Q: What is the target, and where does the binder sit?

A: It is a ribbon-helix-helix CopG domain-containing protein from Candidatus Methanomassiliicoccus intestinalis. The site combines a stretch near its N-terminus with helical surfaces bearing both hydrophobic and charged side chains. All structures and binding outcomes here are computed, not measured.

Q: The target sequence is: MYRVMLPAELVPKIDKIIHDEQYAGRNDFTVRLIRNYLDEKEERDKISKQYEMFEADKKRRLKESSLDNENEE

The starting minibinder, 87 residues long, is: SKNLDDVLDSLSDGESMQVLAIAANGFAKRSREKGGNLSEDDLDALADELADKMIALFASRGDDVDKADVKDPALFMVRNLKKIAAQ

The predicted pose of the binder on its target:
């Protein structure tokens, strides 16, 4: 079982954030810190997927135009 | 392996405190060793160590979570602790 006590130099700063941001306590702060990362990653992945779909569609349209030109024989 | 979201949803108050203590004490120790200026490389190495400790904690309750799923959240945590310490 690892140390449950927090380093004294961080406690007042962490507790101030907990109070100011209206977390339910230190355990809520901890879970929300990790969950905020997961939420941000999910949002970044969503945006990246939308961009990839946009670029793939653009590339497909350009390729279709080139194929139409090659069918002039 | 078990989803980190599901593990987070099921953490007891004591377990959540252990996670915070792992990250905060690891950060404080490394900060003291480096004179309070932790580079991104320092934070990455620290996050790797903290991820191992978090995996051990999750395993002690029967949860098998991939280290790769824990490492990046751990890095995010120590980056935030660096910002908090600088206030």

Each trial makes replacements in the parent, the best design so far. What happens to binding in the M17->R + L20->W variant?

A: It likely goes down. In the parent's helix 2, M17 lies against target V4 and R26, and L20 against target L6, F29 and T30. The variant has no reliable pose. Charge repulsion from target R26 or crowding by tryptophan could be responsible, and neither replacement is kept.

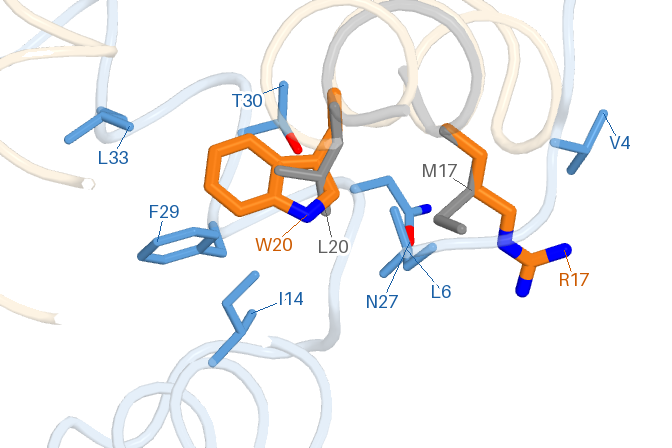
M17->R + L20->W is laid onto the parent's pose, with old side chains gray, new ones orange and target residues, including V4, L6, F29 and T30, blue. Here and below, any dashes link polar atoms that lie close in one sampled model; only those that persist from model to model count as bonds in the text.

Q: Should I expect L8->V + N25->Q to leave binding intact, or change it?

A: Expect it to stay intact. Valine in helix 1 touches target I34 as leucine does. Glutamine in helix 2 keeps the hydrogen bond to the target's M5 backbone and adds one to its R3 backbone, without evident benefit. The parent stays.

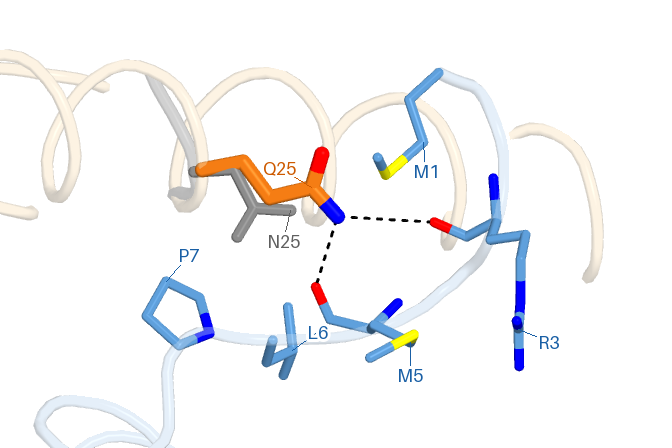
N25->Q is shown with target R3, M5 and P7.

Q: What's the effect of A21->S + I84->E on binding?

A: Negative, by prediction, so both are dropped. Binder A21 touches target V4, while I84 in helix 4 rests on target K13 and I17. The variant cannot be placed with confidence, perhaps because both replacements bring polar groups into nonpolar contacts.

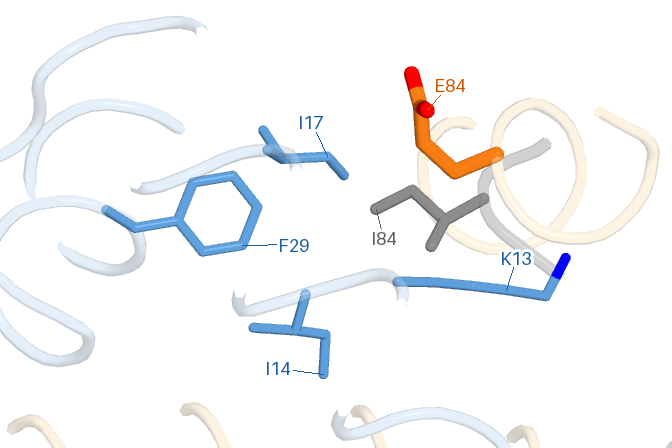
I84->E appears beside target K13, I14, I17 and F29.

Q: Which direction does binding move with S60->E?

A: Nowhere; predicted binding stays flat. Neither side chain at this helix 3 position makes lasting contact with the target, and the parent is unchanged.

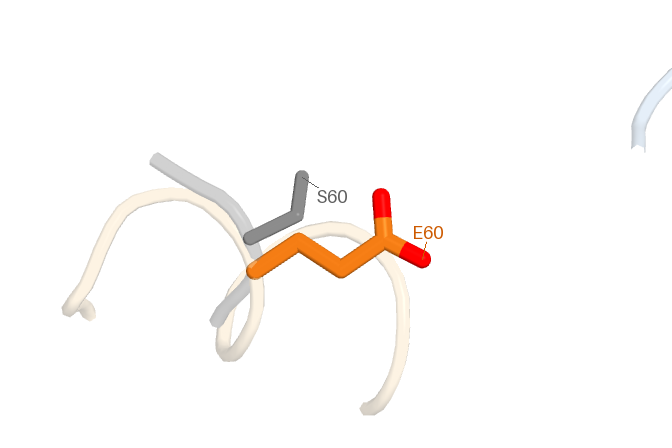
S60->E is shown with no target residue near enough to draw.

Q: What happens to binding with A28->L + D72->V?

A: It likely stays put. In helix 2, leucine extends alanine's contact with target P7 to E9 and L10. In helix 4, valine meets target Y37 as aspartate does. Nearby packing grows, but binder V19 leaves target T30, so gains and losses may cancel. Neither replacement carries forward.

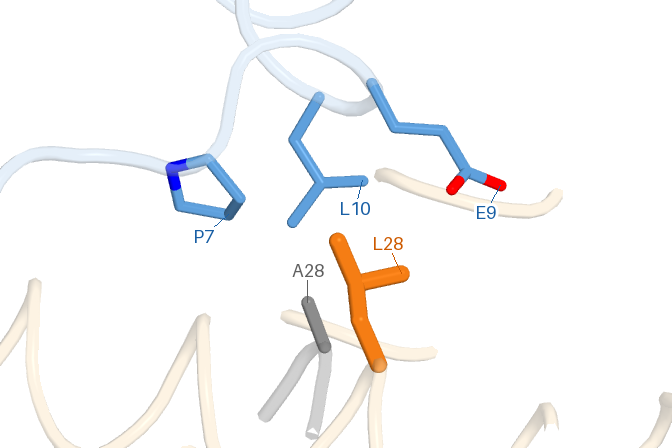
A28->L is drawn with target P7, E9 and L10.

Q: Should I expect L8->K + L20->M to change binding?

A: Yes, for the better, according to the prediction, and this becomes the parent. Lysine keeps leucine's contact with target I34 and adds L38, presumably through its hydrocarbon stem. Methionine retains target F29 and T30 but gives up L6. Among other shifts, binder D72 gains a hydrogen bond to target Y37, and binder D5 trades its salt bridge with target R35 for packing against L38. Neither replacement can be credited alone.

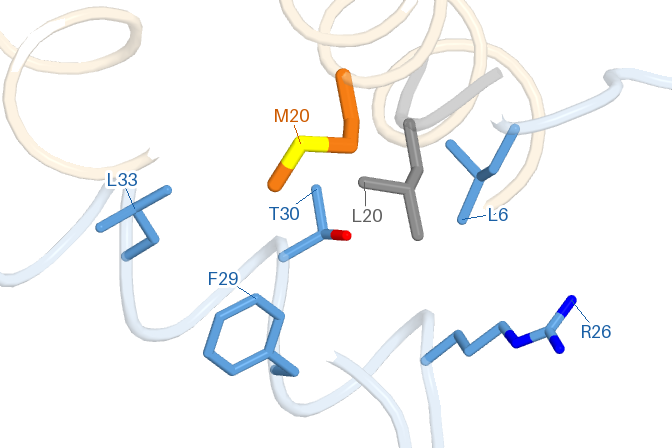
L20->M is shown among target L6, F29, T30 and L33.

Q: What's the effect of L4->I?

A: Neutral, as modelled. In helix 1, leucine only grazes target Y37 and isoleucine only grazes target L38, so little seems to be at stake. The parent keeps L4.

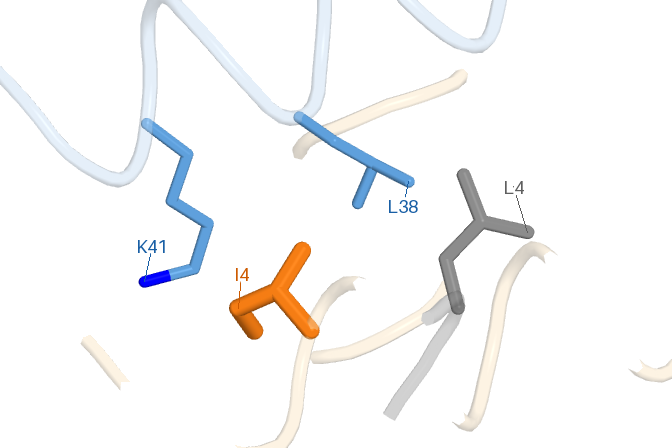
L4->I appears near target L38 and K41, with the old binder laid onto the new pose.

Q: Which direction does binding move with D5->E + N25->L?

A: Downward in the prediction, with no dependable pose, so the parent stands. Binder D5 touches target L38, and binder N25 hydrogen-bonds to the target's M5 backbone. A leucine side chain cannot make that bond, a plausible cause that this trial does not isolate.

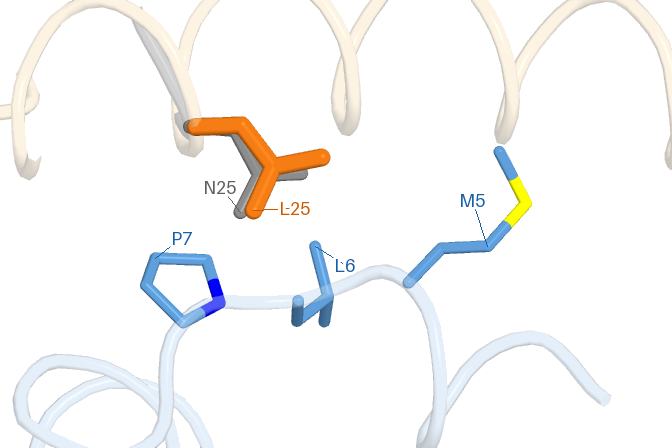
N25->L is drawn beside target M5, L6 and P7.

Q: What happens to binding in the M17->A + N80->T variant?

A: It likely goes down, and the pair is discarded. The parent's M17 spans target V4, L6, R26, N27 and T30, while its N80 in helix 4 meets target L33. The variant's placement is uncertain, but alanine probably leaves much of methionine's space empty.

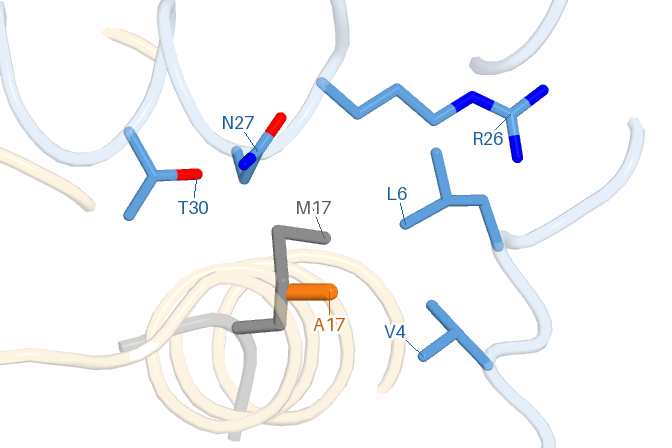
M17->A is shown with target V4, L6, R26, N27 and T30.

Q: Should I expect D5->V + I84->V to leave binding intact?

A: Expect a change for the worse. Binder D5 contacts target L38, and binder I84 fits against target K13, I17 and F29. No clear pose emerges for the variant. Valine is shorter than isoleucine and suits helices poorly, either of which might matter. The parent stays.

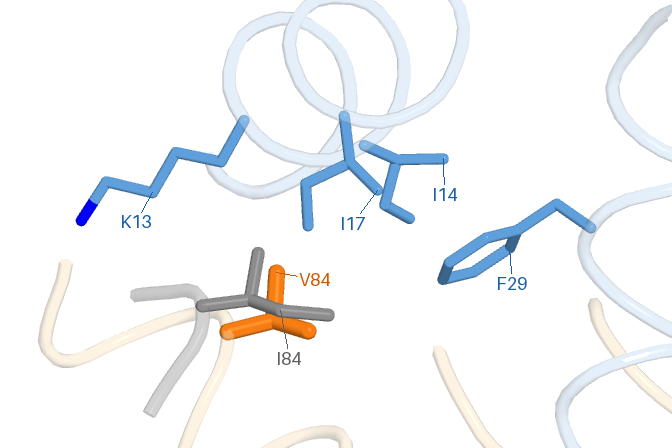
I84->V appears with target K13, I14, I17 and F29.

Q: What's the effect of P73->L on binding?

A: Positive, by a large predicted margin, making this the new parent. Both side chains lie against target Y37, and binder Q87 loses touch with target I17, so contacts don't explain the gain. Proline lacks the backbone NH used in helical hydrogen bonding, so leucine may steady helix 4.

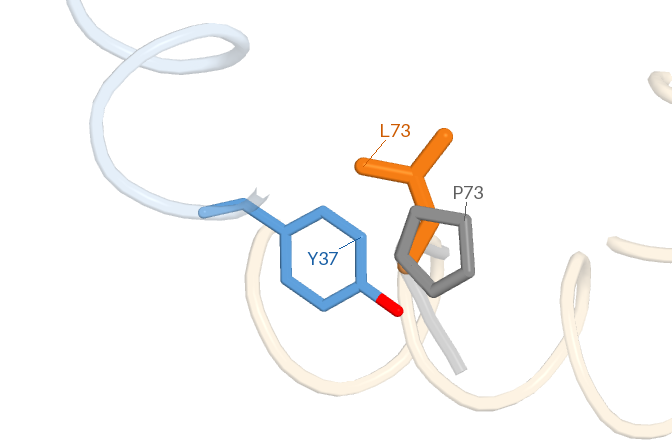
P73->L is shown next to target Y37.

Q: Which direction does binding move with D5->L + A24->N?

A: Steeply downward, as computed, so neither is kept. Where aspartate brushes target L38, leucine reaches L38, K41 and E42. Asparagine keeps alanine's contact with target P7 and adds a hydrogen bond to the M5 backbone. However, binder M17 loses target R26 and T30, and binder M20 loses target F29. The new contacts may come at the cost of more valuable helix 2 packing.

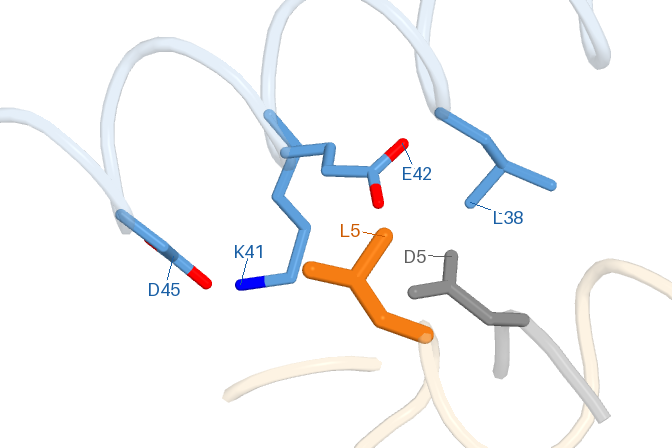
D5->L is drawn with target L38, K41, E42 and D45.

Q: What happens to binding with K8->L + L73->P?

A: It likely drops a long way, and the parent holds. Binder K8 contacts target I34 and L38, close to the like charge of target R35, while binder L73 meets target Y37. The variant has no trustworthy pose. Restoring proline undoes a large gain, making it the likelier cause.

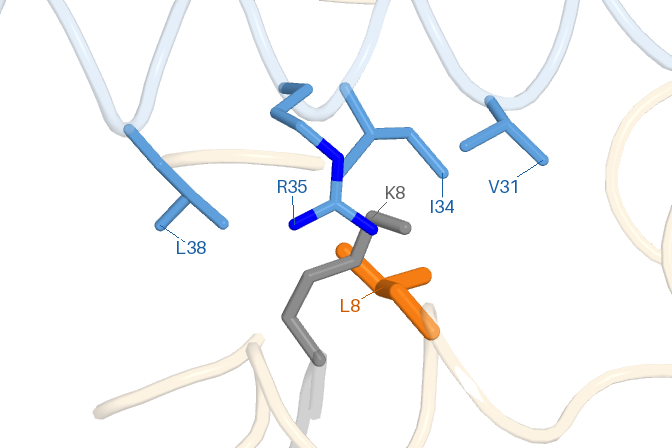
K8->L appears among target V31, I34, R35 and L38.

Q: Should I expect F76->W + A85->V to leave binding intact, or change it?

A: Expect a change, much for the worse; both are dropped. In helix 4, F76 contacts target L33, N36 and Y37, whereas tryptophan loses N36. Binder position 85 keeps its backbone hydrogen bond to target K13. Extra bulk may fit poorly, but these small contact changes hardly explain so large a loss.

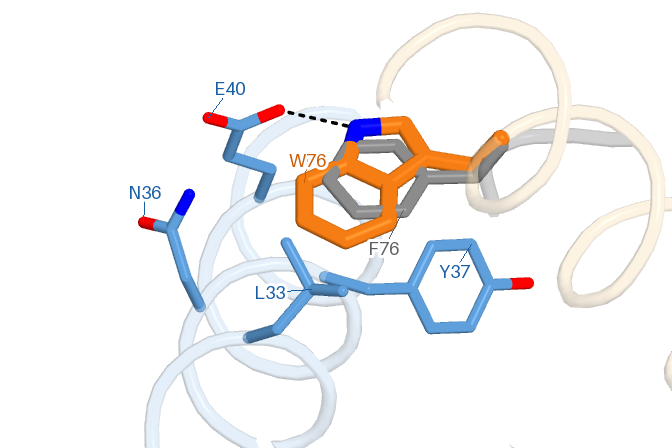
F76->W is shown with target L33, N36, Y37 and E40.

Q: What's the effect of L4->F + A24->L?

A: Strongly negative, by prediction, with no convincing pose, so the parent remains. Binder L4 only skims target Y37 and L38, while binder A24 sits against target P7. Both trials that enlarge A24 fare badly, suggesting limited room, though each includes another replacement.

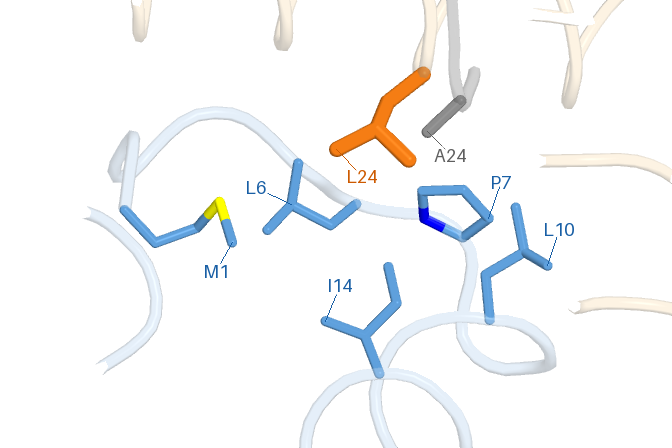
A24->L is drawn near target L6, P7, L10 and I14.

Q: Which direction does binding move with D5->E + K8->L?

A: Upward, as modelled, and both carry forward. Glutamate rests against target L38, which aspartate hardly reaches. Leucine keeps target I34 and L38, adds Y37, and removes a positive charge near target R35. Either could help. Each also appears in an earlier losing pair, so their value may depend on the accompanying residues.

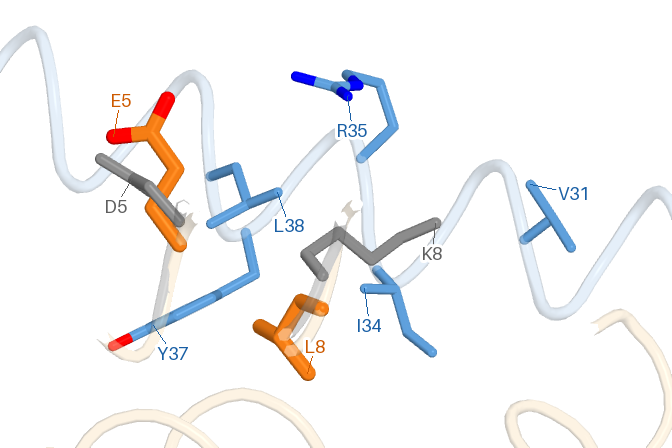
D5->E + K8->L is shown with target I34, R35, Y37 and L38.

Q: What happens to binding in the A28->K + I84->V variant?

A: It likely goes down, and neither is adopted. Lysine touches target P7 and E9 as alanine does, with no salt bridge appearing. Valine keeps target K13 and I17 but loses isoleucine's contact with F29, which may explain the decline.

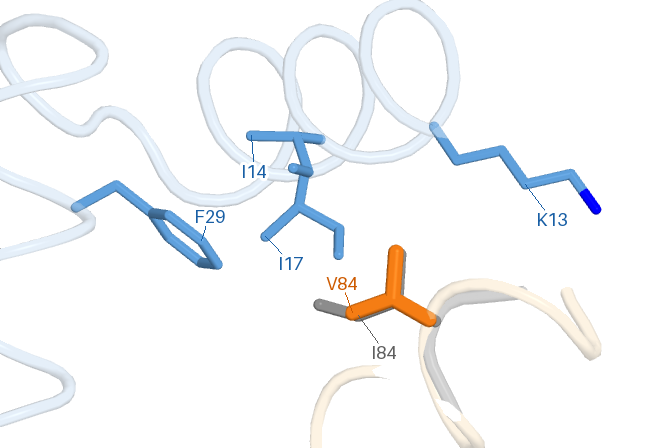
I84->V is drawn beside target K13, I14, I17 and F29.

Q: Which design is best overall?

A: The one carrying D5->E + L20->M + P73->L, with position 8 back at leucine. It is predicted to bind far better than the start, with a confidently modelled interface. Its sequence is: SKNLEDVLDSLSDGESMQVMAIAANGFAKRSREKGGNLSEDDLDALADELADKMIALFASRGDDVDKADVKDLALFMVRNLKKIAAQ

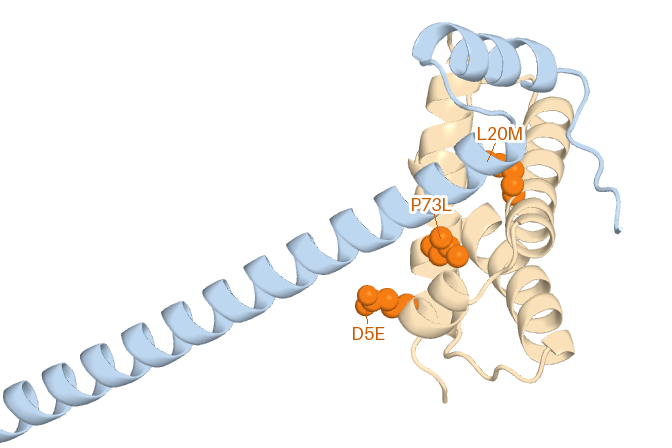
The final complex shows the target in pale blue and the binder in pale orange, with side chains that differ from the start as orange spheres.

Q: What does this target want from a binder?

A: The predictions favor hydrophobic packing from helices 1, 2 and 4. The clearest preference is leucine over proline at binder position 73, against target Y37. Paired replacements support the rest less firmly. Helix 2 appears to suit long, nonpolar M17 and M20 around target T30, a small A24 against target P7, and an amide at position 25 for the target's M5 backbone. Helix 4 appears to suit aromatic F76 against target L33 and Y37, and an I84 long enough to reach target F29. In helix 1, the favored pair is E5 with L8, near target L38. Binder D9, R32 and D72 add salt bridges to target R35, E9 and R44 respectively, though no trial isolates their worth.

The predictions disfavor proline at binder position 73 and, more tentatively, extra bulk at 20, 24 or 76, and charged or shortened side chains at 17 or 84. Added contacts alone do not ensure better predicted binding, especially when helix 2 loses its own packing.